The target is a BlaI/MecI/CopY family transcriptional regulator from Planosporangium, possibly a single domain of it.

Target sequence: MLDQASPTKADLERDVISMLASGDQPMTLEQVRERLGRTVMATTVMAVLNRLLEQGLARCEWVGRSCLYTAAPDRAELAAGRIRAVLDAGGDRRAVLTRFVAMLPPDAERVLIDLLRQGHPELADGR

Starting minibinder sequence: SVEAEFAQGDRGLEALFREVEQAEIPYDEDDYRLLIRAFERMLAADEREGDDSPEGRRRRRGYRLLIEYLEREAEAARRRAAQ

Computed backbone of the complex, before any changes:
């Protein structure tokens, strides 16, 4: 049980979220630990799962004294998916985006500009 | 599994005590607090099941002892983080 592996807490949380989201069935703590590798301590997995529950990123269904974990819907990802579906539904994509950008409050506009520059370095020089 | 070990009484709890004691890099206060809340949820679920057998009573006592131990560890971690 003296495991020398040292992934960060954020790394483990990301791995567990991805694991739960990719599965279509609830998982026990033991199943999660086995998928992560038995070098990860059970108490570490327990702490990660409980943090995800508290953040609303996972759910727990009790079967007697056992908890079965599933991914909770990611609210931001759900919202992003709805935006993409609206754009993909057809119509005038440019007109929709133009009006959407015009509606953004200044703080959201700044965030959007920063994200686009991060993903498209050529835009960083264009101001 | 850890959950299966808890169903078998004190052996699972002893294994978990050993894991915490053997950790080479101590958890921070938030980690201990997360574990405390996780075990509080397990204790609550156990109480709802209403198992009044000697095994059930030992298991719930084990949860309470583990929580008390983790509370002391959480406070020690807080003091380390302060200075």
């Amino acid at each position: 049980m003296l495991d020398q592996a040292s992934p960060t807490k954020a790394d483990l949380e990301r791995d567990v979220i991805s694991m739960l989201a990719s599965g279509d069935q609830p998982m026990t703590l033991e199943q999660v630990r086995e998928r992560l590798g038995r070098t990860v301590m059970a108490t570490t997995v327990m702490a990660v799962l409980n943090r995800l529950l508290e953040q609303g990123l996972a759910r727990c269904e009790w079967v007697g004294r056992s908890c079965l974990y599933t991914a909770a819907p990611d609210r931001a990802e759900l919202a992003a998916g709805r935006i993409r579906a609206v754009l993909d539904a057809g119509g005038d994509r440019r007109a929709v985006l133009t009006r959407f950008v015009a509606m953004l409050p200044p703080d959201a506009e700044r965030v959007l500009i920063d994200l686009l520059r991060q993903g498209h370095p050529e835009l960083a020089d264009g101001r | 599994s850890v959950e299966a070990e808890f169903a078998q009484g004190d052996r699972g709890l002893e294994a978990l005590f050993r894991e915490v004691e053997q950790a080479e890099i101590p958890y921070d206060e938030d980690d201990y607090r997360l574990l405390i809340r996780a075990f509080e949820r397990m204790l609550a679920a156990d109480e709802r099941e209403g198992d009044d057998s000697p095994e059930g009573r030992r298991r719930r006592r084990g949860y309470r002892l583990l929580i008390e131990y983790l509370e002391r560890e959480a406070e020690a971690a807080r003091r380390r983080a302060a200075q």

All structures and outcomes here are computed predictions, and none has been tested by experiment.

## Trial 1: R59E

Problem: Binder R59, in helix 4, rests against target R65 although both are positive. Would the R59E variant be predicted to bind less well than the starting design?

Solution: Yes, far less well, with no reliable placement on the target. Charge alone would favor glutamate, so arginine probably contributes something else, perhaps its long packing surface.

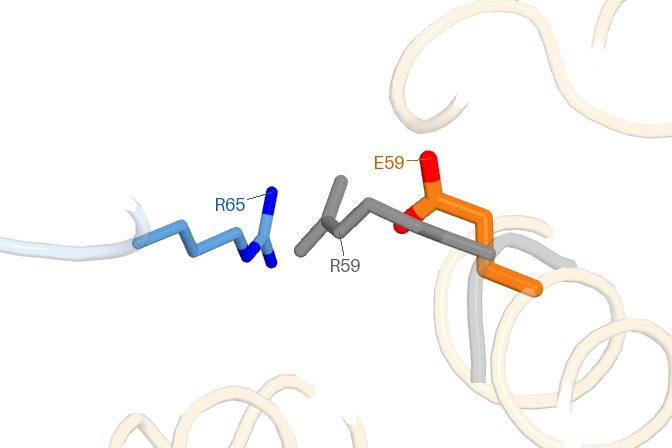
R59E near target R65, with the old side chain gray, the new one orange and the target's residues blue. Each close-up shows one of several predicted models, with close polar atoms joined by dashes; the description keeps to bonds found in a majority of the models.

## Trial 2: E19V

Problem: Binder E19, in helix 2, touches target M41 and A42 and hydrogen-bonds to the A42 and T43 backbone and the T43 side chain. Is it correct to expect E19V to outperform the current lead?

Solution: No, predicted binding is much weaker, and the complex becomes uncertain. Valine's side chain cannot accept hydrogen bonds, which likely costs the binder an anchor.

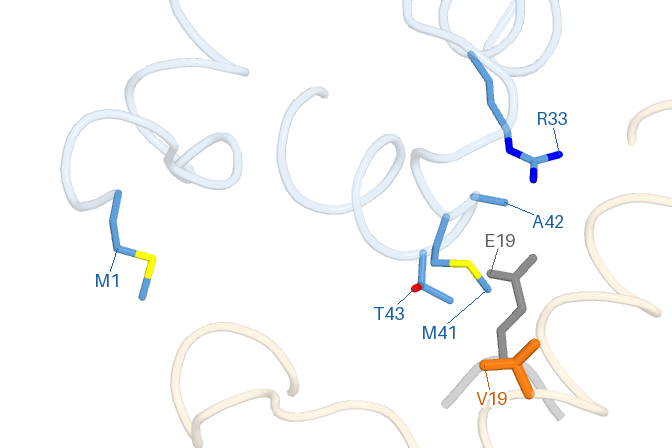
E19V with target M41, A42 and T43.

## Trial 3: D30E

Problem: Binder D30, in helix 3, has no consistent contact with the target. Is D30E predicted to be beneficial, detrimental or neutral?

Solution: Beneficial. E30 forms a salt bridge with target R51, presumably because the extra methylene brings the same negative charge within reach. This variant becomes the current lead.

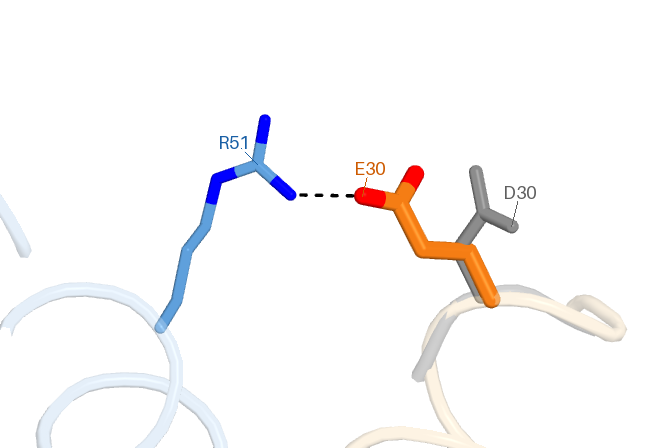
D30E beside target R51.

## Trial 4: E19T

Problem: Binder E19 lies against target M41, A42 and T43, hydrogen-bonding to the last two. True or false: the E19T variant and the current lead are predicted to bind about equally?

Solution: False, the variant is predicted to bind worse. T19 keeps only the contact with M41. Threonine is polar, but apparently too short to take over glutamate's hydrogen bonds.

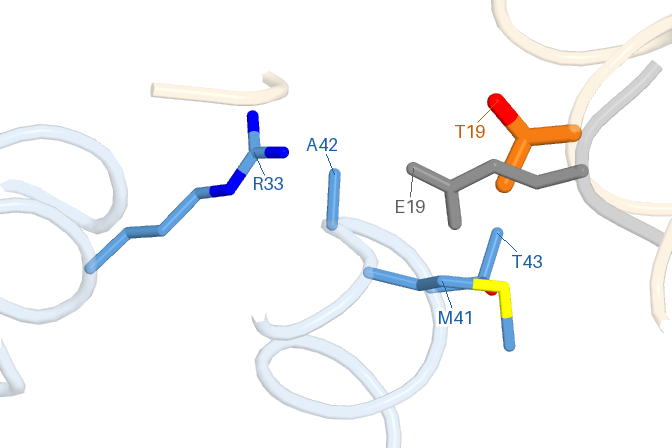
E19T with target M41, A42 and T43.

## Trial 5: E19K

Problem: E19K puts a long, positive side chain where the binder's glutamate hydrogen-bonds to target A42 and T43. How does this change predicted affinity?

Solution: It lowers it sharply, and no convincing binding arrangement emerges. These target residues begin a helix, where free backbone NH groups welcome an acceptor. Lysine is a donor, so length alone probably cannot serve.

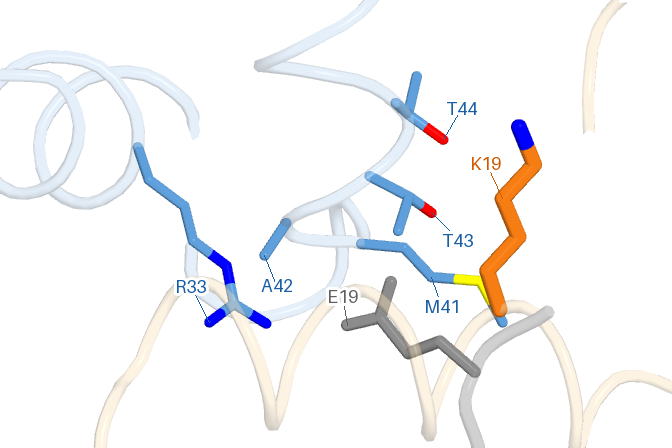
E19K overlaid on the earlier design's pose, near target M41, A42, T43 and T44.

## Trial 6: Y27F

Problem: Y27, in a binder loop, hydrogen-bonds to target T43. Would the Y27F variant be expected to bind less well than the current lead?

Solution: Yes, much less well, and its position on the target is unsettled. Only the hydroxyl is removed, which suggests that its hydrogen bonding matters in this design.

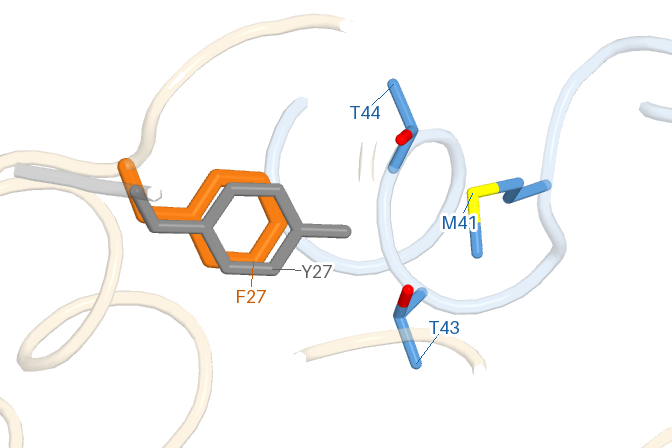
Y27F with target M41, T43 and T44.

## Trial 7: E19F

Problem: E19F offers an aromatic ring in place of the binder glutamate that meets target M41, A42 and T43. Is it correct to expect this variant to outperform the current lead?

Solution: No, it is predicted to underperform badly, with no dependable docking. A larger hydrophobic surface seems unable to replace the hydrogen bonds.

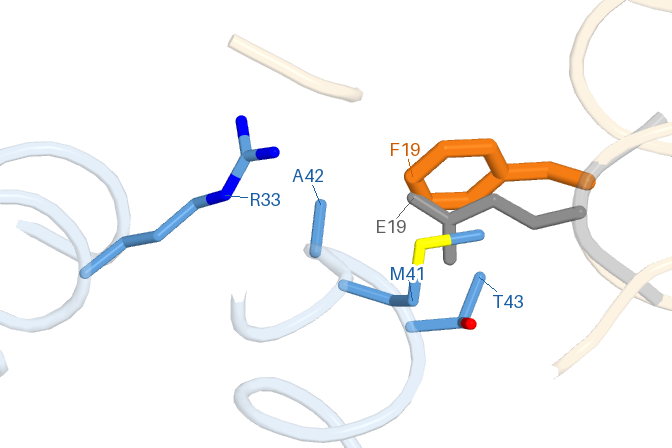
E19F with target M41, A42 and T43.

## Trial 8: F6Q

Problem: Binder F6, in helix 1, makes no lasting contact with the target. Which label fits the predicted effect of F6Q: beneficial, detrimental or neutral?

Solution: Strongly detrimental, leaving the binding mode in doubt. Interface contacts do not explain this. The phenylalanine may help hold the binder's own helices together.

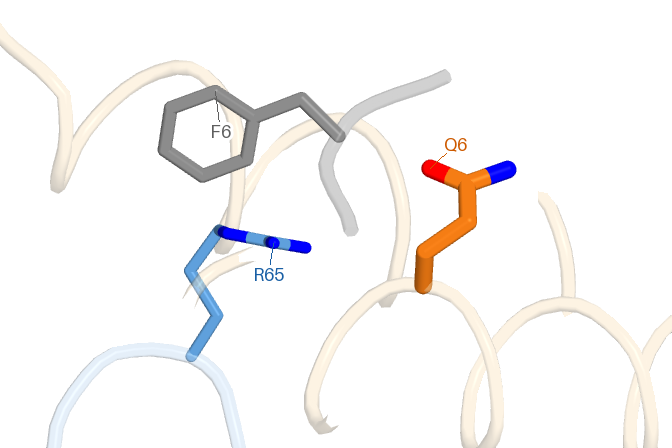
F6Q laid onto the earlier design's pose, with target R65.

## Trial 9: D31E

Problem: Binder D31, in helix 3, forms a salt bridge with target K9. True or false: D31E leaves predicted binding about the same?

Solution: False, predicted binding is weaker. E31 keeps the salt bridge and also leans on K9, so the contacts give no clear reason. Perhaps the shorter aspartate holds its charge in place more easily.

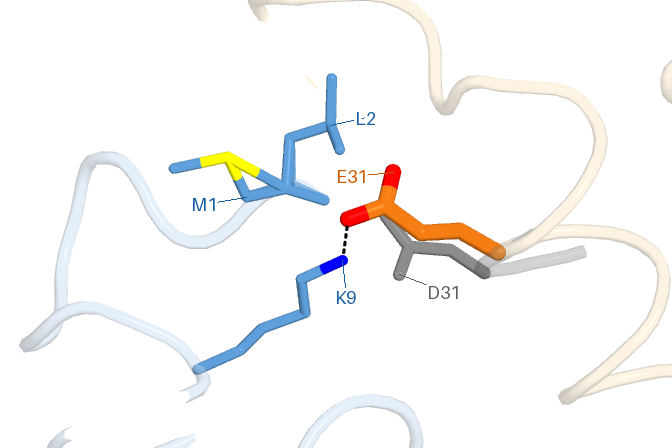
D31E with target M1, L2 and K9.

## Trial 10: R59Q

Problem: R59Q places a neutral amide where the binder's arginine lies against positive target R65. What happens to predicted affinity?

Solution: It falls steeply, and the binder has no well-defined placement. Both negative and neutral replacements fare poorly, suggesting that arginine's packing, or a role within the binder, outweighs any repulsion.

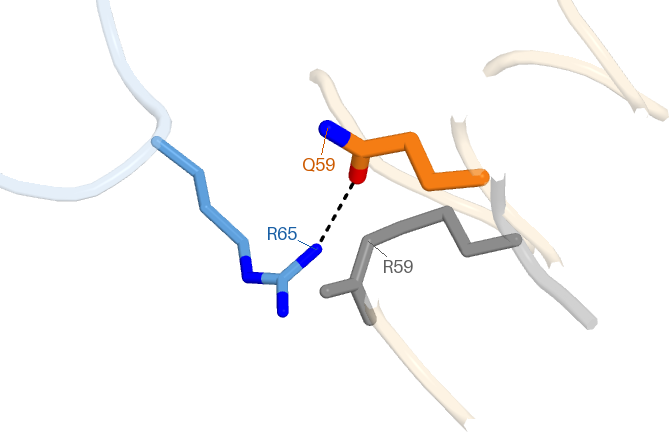
R59Q near target R65.

## Trial 11: R37M

Problem: Binder R37, in helix 3, packs against target E54 and forms a salt bridge with it. Would the R37M variant be predicted to bind less well than the current lead?

Solution: Yes, less well. M37 still touches E54 but has no charge to pair with it, so the salt bridge is probably the valuable part.

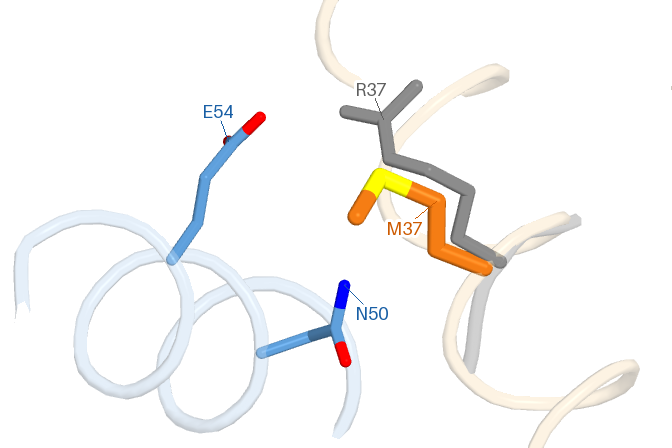
R37M with target N50 and E54.

## Trial 12: A23P

Problem: A23 sits in a binder loop without regularly touching the target. Is it correct to expect A23P to outperform the current lead?

Solution: Yes, it is predicted to bind better. P23 only grazes target M41, but neighboring binder E24 now packs against M41 and hydrogen-bonds to the M41 backbone and to target T44. Proline restricts the backbone and may set the loop in a shape that presents E24. The edit is carried forward alongside D30E.

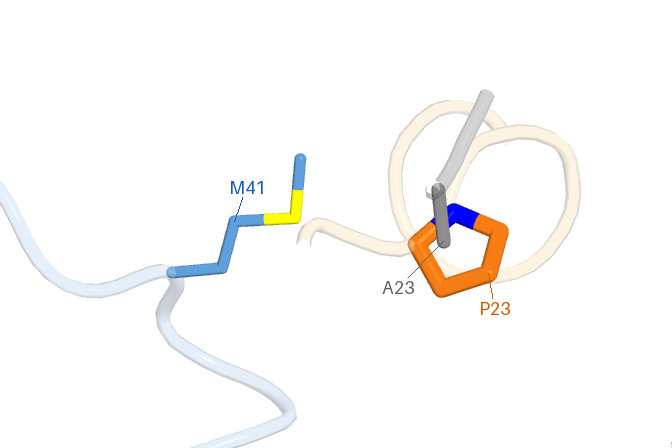
A23P beside target M41.

## Trial 13: I36A

Problem: Binder I36, in helix 3, has no persistent target contact. Is I36A predicted to be beneficial, detrimental or neutral?

Solution: Beneficial. A36 also stays clear of the target, but binder V20 gains a contact with target T43. Removing bulk may let the binder's helices settle differently, an indirect effect. The edit joins the current lead.

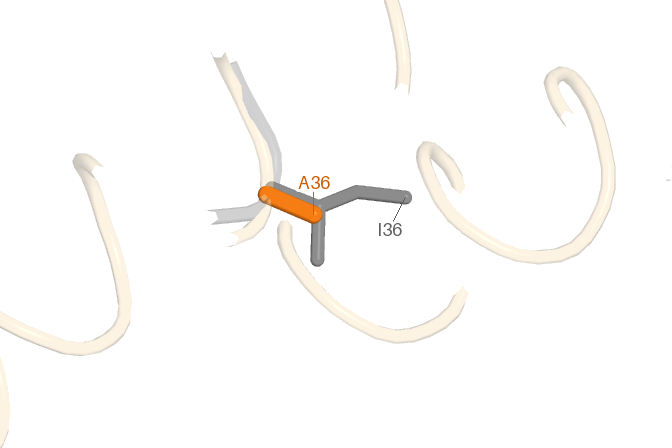
I36A, with no target residue close enough to draw.

## Trial 14: A38H

Problem: Binder A38, in helix 3, nestles against target M46 and N50. True or false: the A38H variant and the current lead are predicted to bind about equally?

Solution: False, the variant is predicted to bind worse. H38 keeps both contacts and adds a hydrogen bond to N50, while binder Y27 gains contacts with target T43 and A47, and binder D28 pairs with target R51. However, binder M42, E49 and R59 lose their packing against target M46, G64 and R65, respectively. The larger ring probably tilts the binder, lifting one end away.

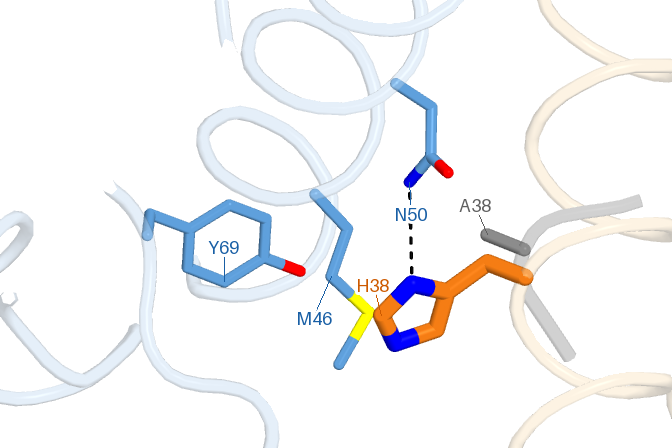
A38H with target M46, N50 and Y69.

## Trial 15: R11P

Problem: Binder R11, in helix 2, does not consistently reach the target. How does R11P change predicted affinity?

Solution: It leaves it about unchanged, and the edit is not kept. P11 makes no steady contact either. Proline often disrupts helices, but may be tolerated here because it is near the helix's start.

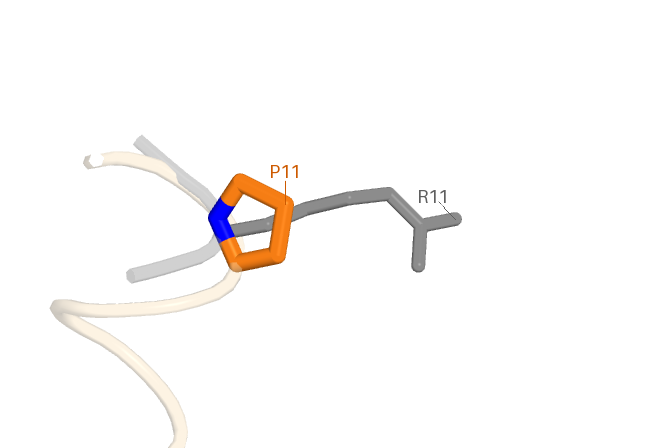
R11P, with no target residue near enough to show.

## Trial 16: E19K

Problem: In the current lead, now carrying A23P and I36A, binder E19 touches target M41 and T43 and still hydrogen-bonds to A42 and T43. Would E19K be predicted to weaken binding in this setting?

Solution: Yes, greatly, again without a trustworthy pose. The added contacts of binder E24 and V20 apparently cannot compensate for losing the acceptor at position 19.

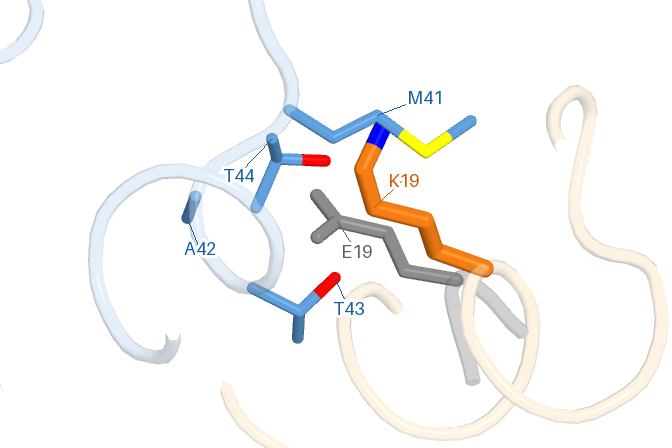
E19K superposed on the earlier design's pose, near target M41, A42, T43 and T44.

## Trial 17: L66M

Problem: Binder L66, in helix 4, has no stable contact with the target. Is it correct to expect L66M to outperform the current lead?

Solution: No, predicted performance is on par, and the edit is not kept. M66 remains off the interface, though binder D31 gains packing against target K9. One hydrophobic side chain likely stands in adequately for the other.

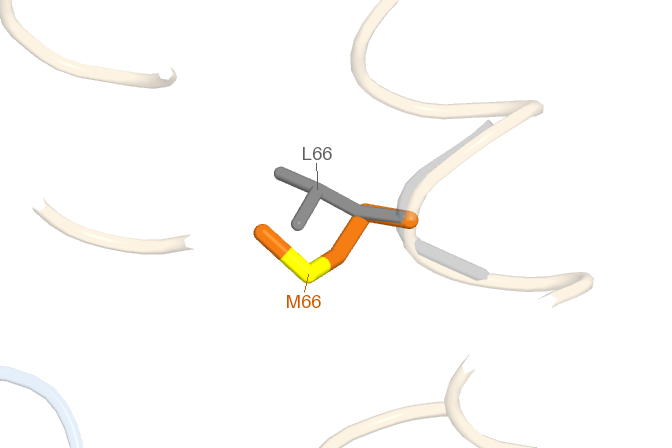
L66M, with no target residue close enough to appear.

## What this target wants

The best design combines D30E, A23P and I36A. It has a confidently modelled interface and is predicted to bind far better than the start.

Final sequence: SVEAEFAQGDRGLEALFREVEQPEIPYDEEDYRLLARAFERMLAADEREGDDSPEGRRRRRGYRLLIEYLEREAEAARRRAAQ

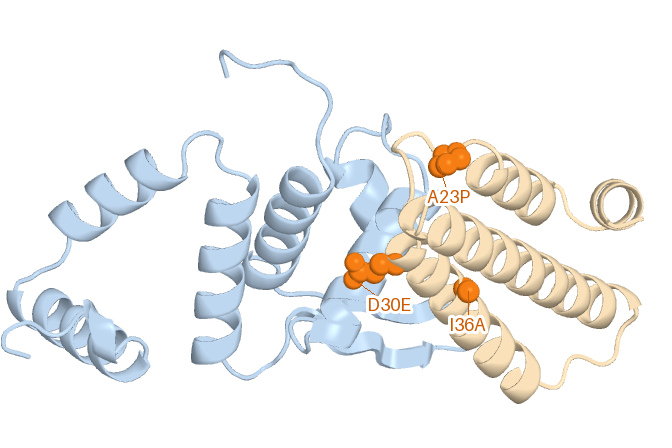
The final complex, with the target pale blue, the binder pale orange and side chains that differ from the start as orange spheres.

The predictions favor glutamate at binder position 19, accepting hydrogen bonds where target A42 and T43 begin a helix. Nearby, they favor proline at 23, with binder E24 reaching target M41 and T44, and tyrosine over phenylalanine at 27, although Y27 has no steady target contact in the final model.

Along binder helix 3, they favor complementary charges of suitable length: E30 for target R51, D31 for target K9 and R51, and R37 for target E54. Binder D46 pairs with target R65, and binder L34, L35, F39 and M42 cover the target helix from T43 to R51, though none of these was varied. Alanine is preferred at 38, against target M46 and N50, and at 36, away from the interface.

The predictions argue against short, hydrophobic or positive replacements for binder E19, added bulk at 38, a longer acid at 31 and removal of the charge at 37. They also favor keeping binder R59 despite its positive neighbor, and binder F6 despite its lack of target contacts.